A nanobody interface with a KEOPS complex subunit

A phenylalanine on a beta strand, flanked by an isoleucine and a proline, marks the site examined here, a hydrophobic patch bordered by charged and polar side chains. The target is a KEOPS complex subunit from Thermococcaceae, or possibly one domain of it, and the binder is a nanobody of 113 residues. All structures and effects on binding are computed rather than measured, and reflect how a structure prediction model judges the interface.

Target sequence: MRIKAEAYLVWEYEREEVAEAIAKAVNVDNISIPDGLKKSLNLITFPDGARVVTKVKYEGEIESLIVALDDLIFAIKVAEEVL

Starting nanobody: DVQLQASGGGSVQAGGSLRLSCVASQNITDFLFMGWYRQVPGSQRERVALIFEDGTDYAGSVEGRFTISRDNAKNSIYLQMNNLKPEDSAVYYCRAYNGNVYWGQGTQVTVSS

Predicted structure:
Amino acid sequence: MRIKAEAYLVWEYEREEVAEAIAKAVNVDNISIPDGLKKSLNLITFPDGARVVTKVKYEGEIESLIVALDDLIFAIKVAEEVL
Amino acid sequence: DVQLQASGGGSVQAGGSLRLSCVASQNITDFLFMGWYRQVPGSQRERVALIFEDGTDYAGSVEGRFTISRDNAKNSIYLQMNNLKPEDSAVYYCRAYNGNVYWGQGTQVTVSS
């Protein structure tokens, strides 16, 4: 099934310092986007106050987006556990 | 070592316009995004407008009235603020993000009724 999606995913934390550390850890882990997805998928994770926000822009097969979001969620969980 | 210099604030009556500028000390194409935030004393900074390589994002309270733009040759972003309202009064901050967060100095915007 082909889709066109634009979304913001939001994680809330207690303090701005935590949000900044989480966002930095997720970016350093280099969430790899397969070369076939790079032209159709844009994921930007950034801190916004005490929140971590991921801006998603995607056009393509829904299954590919699901895989990318699962990878993002896993990276967030890992960052939370090492803090 | 990344420096952001914001300017263009001032006092204006309701319904007026102002244009904010922010100059970065490096090529702004190196940032994932830049943008404008504002803060009223006693409140947290709130997002006003962001500009990405592939689009823009606006807070609902300013959509249709504010326009963010960028000029890569001048390493600058701008915020055109039209139809200003007293509730737009705040200190406006330029922001850049490349995995690290950078803030500029604030520039005061005051809108009187």

Numbering is sequential along each chain and follows no antibody scheme. In the starting model, binder Phe33, Leu50 and Tyr97 surround target Phe46, while binder Leu32 and Phe52 rest against target Ile44. Each variant is made from and compared with the working design, meaning the best design so far.

The first variant has tryptophan in place of Tyr97 in the binder's CDR3 loop, and the predicted call is no real difference. The tyrosine covers target Phe46 and Pro47 and hydrogen bonds to Asn27 and the Thr45 backbone. Tryptophan keeps the Pro47 contact and trades the others for packing against target Ala23, Lys24 and Asn27 on a helix, while contacts around target Lys55 rearrange. Gains and losses appear to cancel, and the tyrosine stays.

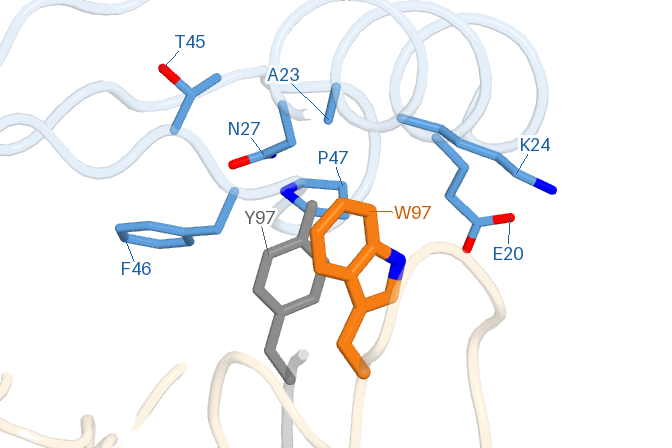
Tryptophan (orange) in place of binder Tyr97 (gray), with target residues including Lys24, Asn27, Phe46 and Pro47 in blue. Only one of the repeated predictions is pictured each time, with dashes for its possible hydrogen bonds; the text goes by what most predictions agree on, which may be fewer bonds.

The next variant combines lysine in place of Asp57 in CDR2 with valine in place of Tyr97 and arginine in place of Asn100 in CDR3. According to the structural model, it greatly decreases binding. Binder Asp57 and Asn100 originally hydrogen bond to target Tyr8 and Lys24, respectively. The variant cannot be placed reliably on the target, and this result alone does not separate the three changes.

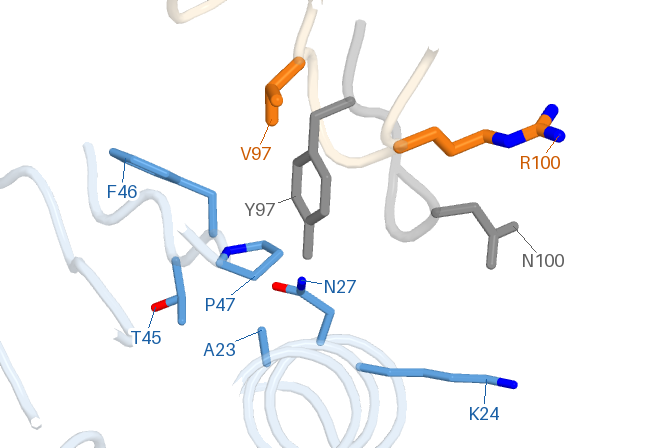
Valine in place of binder Tyr97 and arginine in place of Asn100, with target Lys24, Asn27, Phe46 and Pro47.

Predicted binding drops with methionine in place of binder Tyr97. The model settles on no dependable arrangement, so the new contacts are unknown. Methionine is hydrophobic but flexible, and it may be a poor substitute for a flat ring over target Pro47.

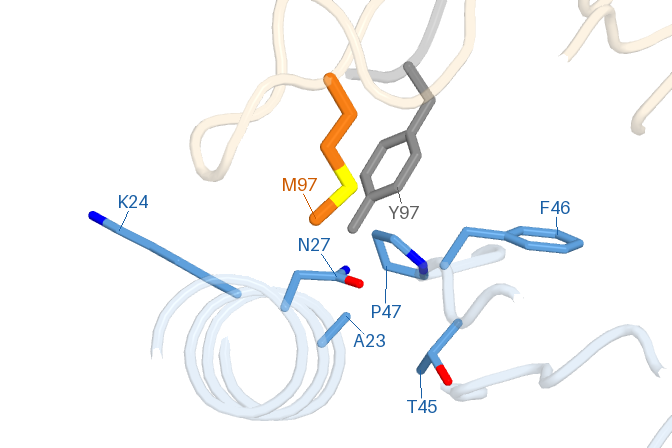
Methionine in place of binder Tyr97, with target Asn27, Thr45, Phe46 and Pro47.

The computed effect of glutamine in place of Phe52 in CDR2 is a large reduction in binding. The phenylalanine lies against target Ile44 and Lys55, whereas the variant's position is uncertain. A polar amide probably cannot match the ring's cover of the isoleucine and the lysine's hydrocarbon stem.

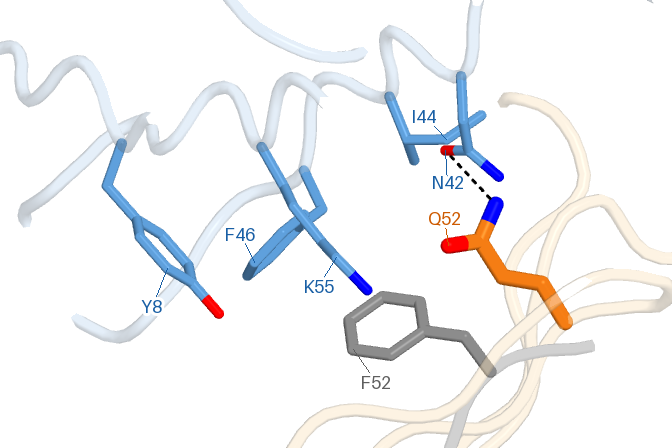
Glutamine in place of binder Phe52, with target Ile44, Phe46 and Lys55.

For glutamate in place of binder Asp54, tryptophan in place of Asp57 and leucine in place of Arg95, the predicted call is far worse. In the working design, Asp54 in CDR2 forms salt bridges with target Lys55 and Lys57, binder Asp57 hydrogen bonds to target Tyr8, and Arg95 in CDR3 hydrogen bonds to the backbone of target Pro47. All these polar contacts are put at risk together, and no reliable complex emerges to show which matters.

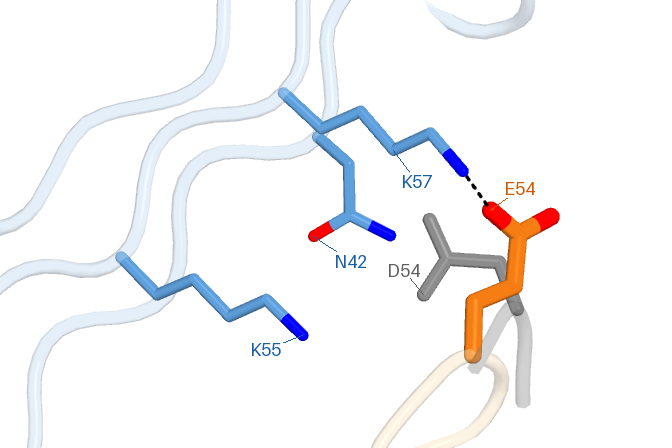
Glutamate in place of binder Asp54, with target Asn42, Lys55 and Lys57.

According to the model, arginine in place of binder Asn100 decreases binding on its own. The asparagine hydrogen bonds to target Lys24. A longer, positive side chain may be repelled by that lysine, although the variant's geometry is too uncertain to confirm this.

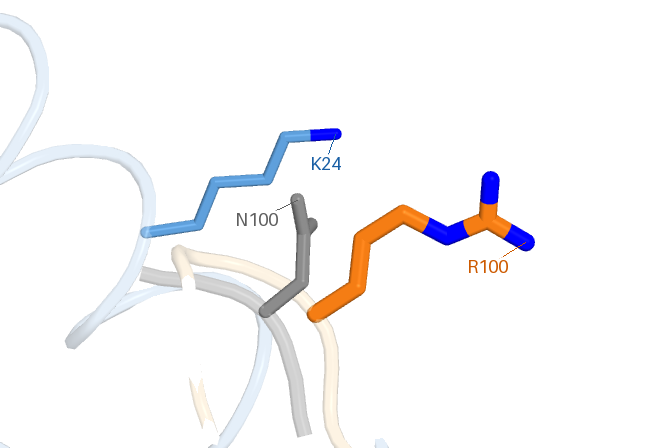
Arginine in place of binder Asn100, with target Lys24.

Given valine in place of binder Phe52, predicted binding drops steeply, and the complex is again poorly defined. Valine is nonpolar but probably too short to span target Ile44 and Lys55. Taken with the glutamine result, this suggests that the position needs the size or shape of a ring.

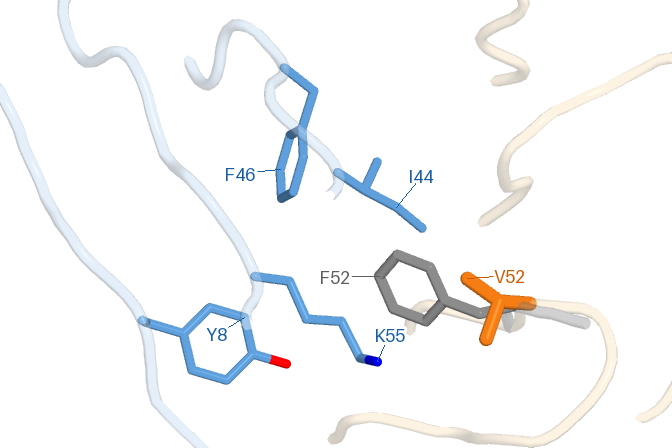
Valine in place of binder Phe52, laid onto the earlier design's pose, with target Ile44, Phe46 and Lys55.

The effect of leucine in place of Val101 in CDR3 is a large reduction in modelled binding. Valine sits against target Pro47, and no trustworthy contacts are available for leucine. The change looks conservative, but it lengthens the side chain and moves its branch point outward, which may crowd the interface or disturb the loop.

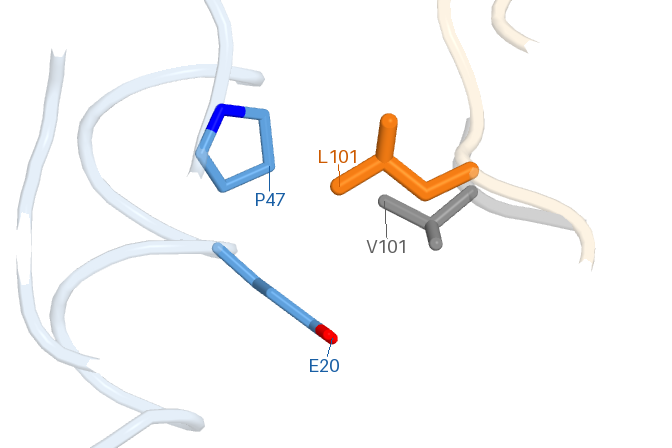
Leucine in place of binder Val101, laid onto the earlier design's pose, with target Glu20 and Pro47.

With phenylalanine in place of binder Asp57, asparagine in place of Tyr97 and serine in place of Asn100, the computed call is far worse. The original residues engage target Tyr8, the Phe46 and Pro47 patch, and Lys24, respectively, and the variant has no dependable placement. Loss of the ring at position 97 is a plausible contributor, but it is not isolated here.

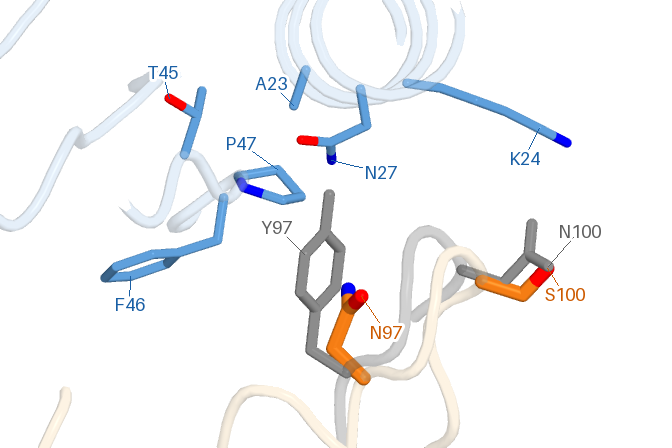
Asparagine in place of binder Tyr97 and serine in place of Asn100, laid onto the earlier design's pose, with target Lys24, Asn27, Phe46 and Pro47.

The model predicts that valine in place of binder Tyr97, with no other change, greatly decreases binding. Its contacts cannot be assigned, but valine presumably lacks the reach to cover target Phe46 and Pro47. Since tryptophan is tolerated and methionine is not, a large aromatic side chain seems to be preferred.

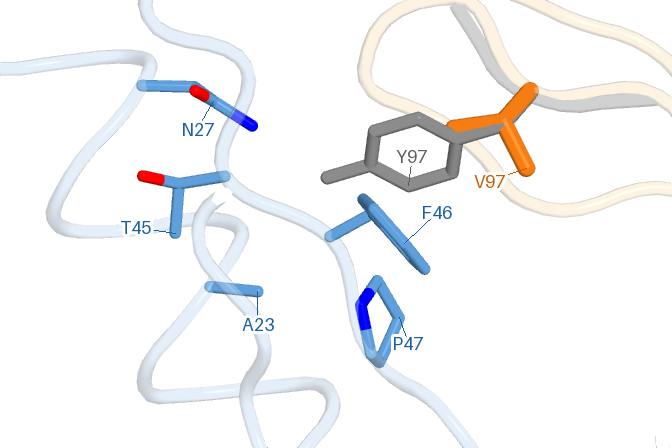
Valine in place of binder Tyr97, laid onto the earlier design's pose, with target Asn27, Thr45, Phe46 and Pro47.

Given threonine in place of binder Val101, predicted binding rises, and this variant becomes the working design. Threonine keeps valine's compact, beta-branched shape, which may be why it is accommodated when leucine is not. The contacts do not explain the gain. Threonine only grazes target Pro47, binder Asp54 loses its salt bridge to target Lys57, and binder Tyr97 loses its hydrogen bond to the backbone of target Thr45.

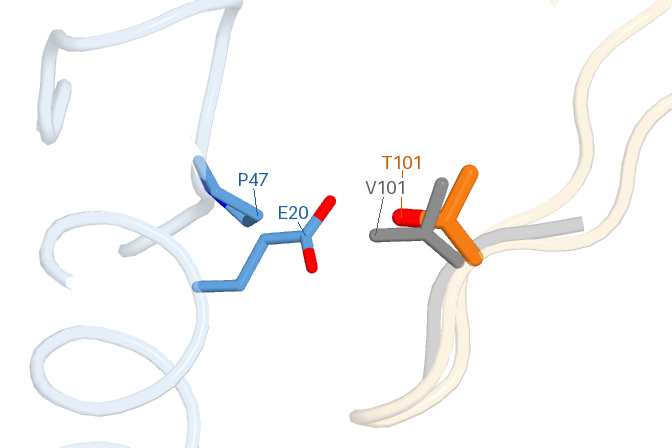
Threonine in place of binder Val101, with target Glu20 and Pro47.

The predicted effect of asparagine in place of binder Asp57 is an improvement, and the change is carried forward. The neutral amide still lies against target Tyr8 but no longer hydrogen bonds to it. Elsewhere, binder Asp54 comes to rest on target Lys57, and framework Arg47 gains a salt bridge to target Asp48 while approaching the like charge of target Arg51. The benefit may come from these shifts, or from a lower cost of burying an uncharged side chain.

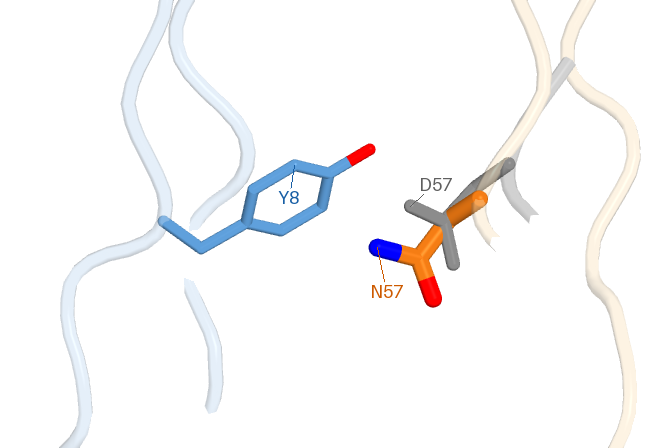
Asparagine in place of binder Asp57, with target Tyr8.

For valine in place of Phe33 in CDR1, with tryptophan in place of Tyr97 and valine in place of Thr101 in CDR3, the computed call is better, and all three enter the working design. Binder Val33 keeps the contact with target Phe46. The tryptophan gives up the hydrogen bond to target Asn27 but still covers Phe46 and Pro47, reaches Ala23 and Lys24, and hydrogen bonds to the Thr45 backbone. The restored binder Val101 now meets target Glu20. Because tryptophan alone is neutral in the starting design, a smaller residue 33 may help it settle, but no single change can be credited.

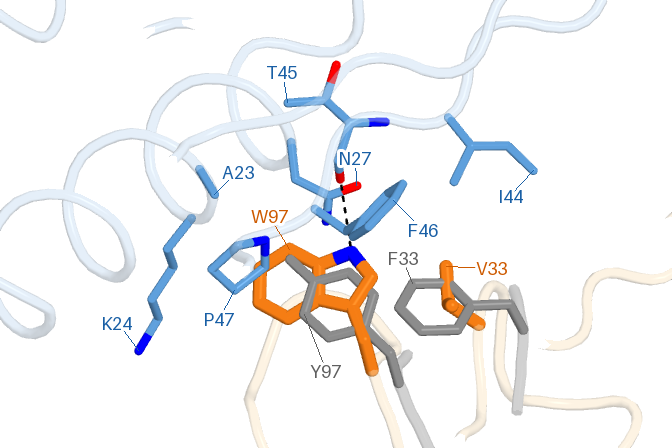
Tryptophan in place of binder Tyr97 and valine in place of Phe33, with target Ala23, Lys24, Thr45, Phe46 and Pro47.

According to the model, glutamine in place of binder Asp54 leaves binding essentially unaffected, and the aspartate stays. In the current working design, the aspartate hydrogen bonds to target Asn42 and forms salt bridges with Lys55 and Lys57. Glutamine has only a backbone hydrogen bond with Lys55, while binder Trp97 gains contact with target Asn27. The salt bridges may contribute little overall, as is common where water competes for charged groups.

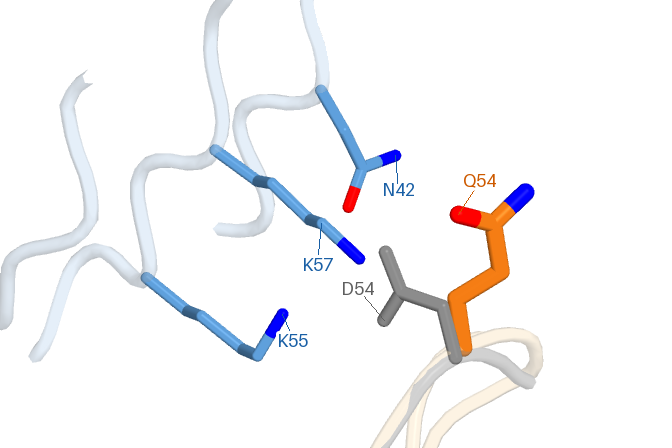
Glutamine in place of binder Asp54, with target Asn42, Lys55 and Lys57.

Predicted binding stays level with serine in place of Asn98 in CDR3, and the change is not kept. Either residue merely brushes target Asn27, which suggests a peripheral position. Binder Trp97 again picks up contact with target Asn27, without evident benefit.

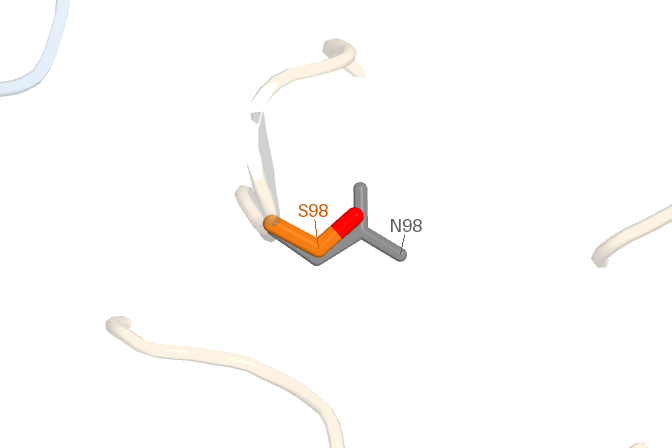
Serine in place of binder Asn98, with no target residue close enough to be drawn.

The effect of lysine in place of Leu32 in CDR1 on modelled binding is neutral, so the leucine remains. Lysine preserves the packing against target Ile44 and adds a hydrogen bond to target Asn27. Its hydrocarbon stem probably stands in for leucine, while the new bond may only repay the cost of restraining a flexible side chain.

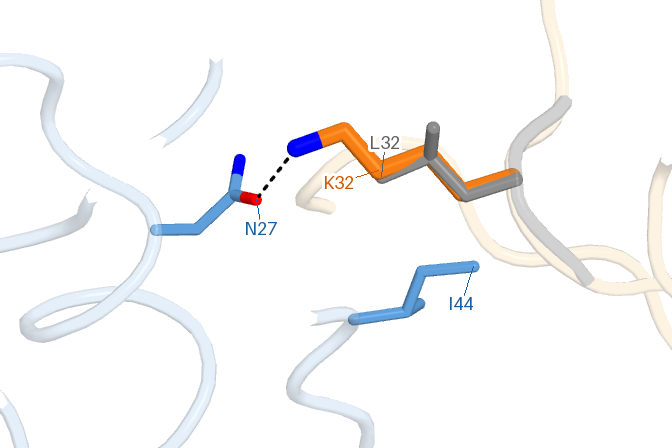
Lysine in place of binder Leu32, with target Asn27 and Ile44.

For asparagine in place of binder Asp54, the predicted call is no real difference, and the working design stands. The hydrogen bond and salt bridges to target Asn42, Lys55 and Lys57 fade to glancing contacts, and binder Trp97 adds packing against target Asn27. As with glutamine, the negative charge appears dispensable in this background.

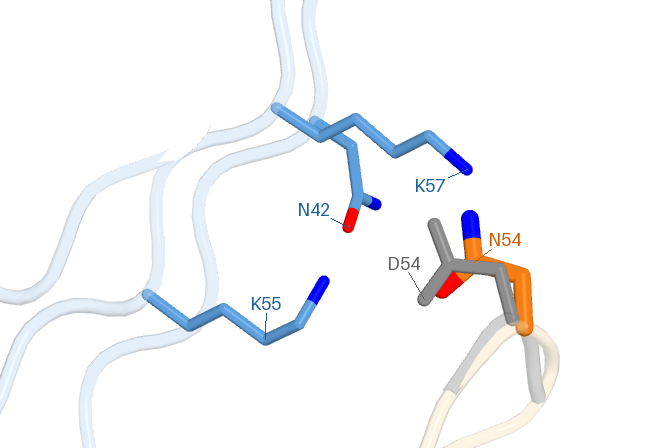
Asparagine in place of binder Asp54, with target Asn42, Lys55 and Lys57.

Another variant has phenylalanine in place of binder Val33, serine in place of Asn98 and aspartate in place of Gly99. According to the model, it greatly decreases binding. The phenylalanine touches target Ile44 as well as Phe46, the serine gains a backbone hydrogen bond with target Asn27, and the aspartate, like the glycine, only skims target Lys24 and Asn27. Binder Trp97 adds packing against target Asn27 and Thr45, while binder Phe52 loses contact with target Phe46. These contacts do not readily explain so large a drop. Serine alone is neutral, so crowding at position 33 or loss of a flexible CDR3 glycine is a likelier cause, though neither is isolated.

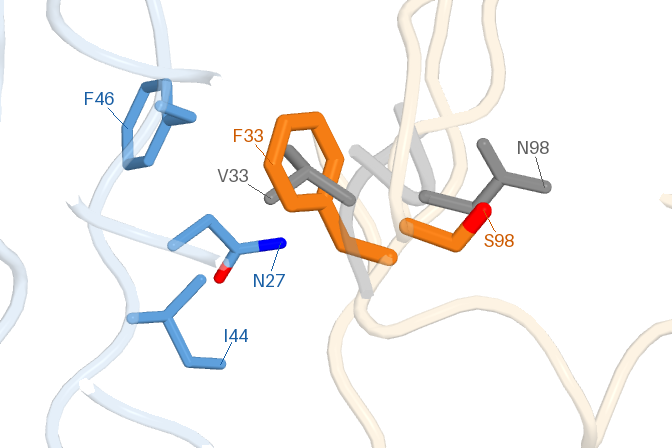
Phenylalanine in place of binder Val33 and serine in place of Asn98, with target Asn27, Ile44 and Phe46.

The best design overall has valine in place of Phe33, asparagine in place of Asp57 and tryptophan in place of Tyr97, with position 101 back at its original valine. It is predicted to bind far better than the starting nanobody, and its interface is modelled with confidence.

Final nanobody: DVQLQASGGGSVQAGGSLRLSCVASQNITDFLVMGWYRQVPGSQRERVALIFEDGTNYAGSVEGRFTISRDNAKNSIYLQMNNLKPEDSAVYYCRAWNGNVYWGQGTQVTVSS

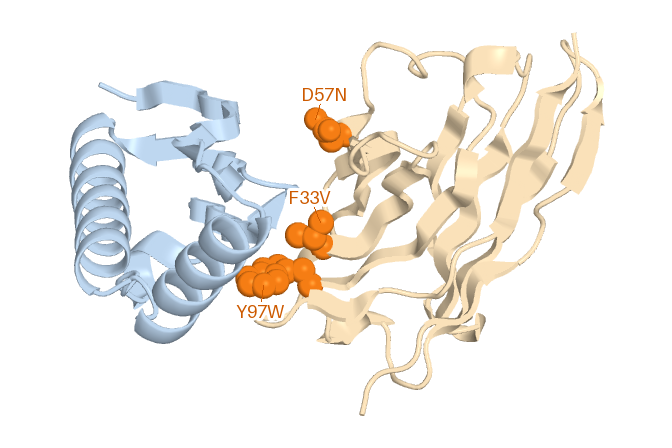
The whole final complex, with the target in pale blue, the binder in pale orange and the side chains that differ from the start as orange spheres.

The predictions favor a binder that covers target Phe46 and Pro47 with nonpolar side chains, led by aromatic rings at binder positions 52 and 97. Phenylalanine suits position 52. Tyrosine or tryptophan suits position 97, with tryptophan accompanied by Val33 in the best design. Binder Leu50 adds to the cover of Phe46, and either leucine or lysine at position 32 can lie against target Ile44.

Around this core, the predictions favor a small beta-branched residue at binder position 101, asparagine at 57 beside target Tyr8, and asparagine over arginine at 100 beside target Lys24. Framework Tyr37 and Arg47 engage target Asp48, framework Arg45 pairs with target Glu16, and binder Arg95 hydrogen bonds to the backbone of target Pro47, although none of these is tested alone. Binder positions 54 and 98 tolerate the neutral polar replacements tried. The changes to avoid are nonaromatic residues at 52 or 97, arginine at 100, leucine at 101 and, alongside Trp97, the combination of Phe33, Ser98 and Asp99.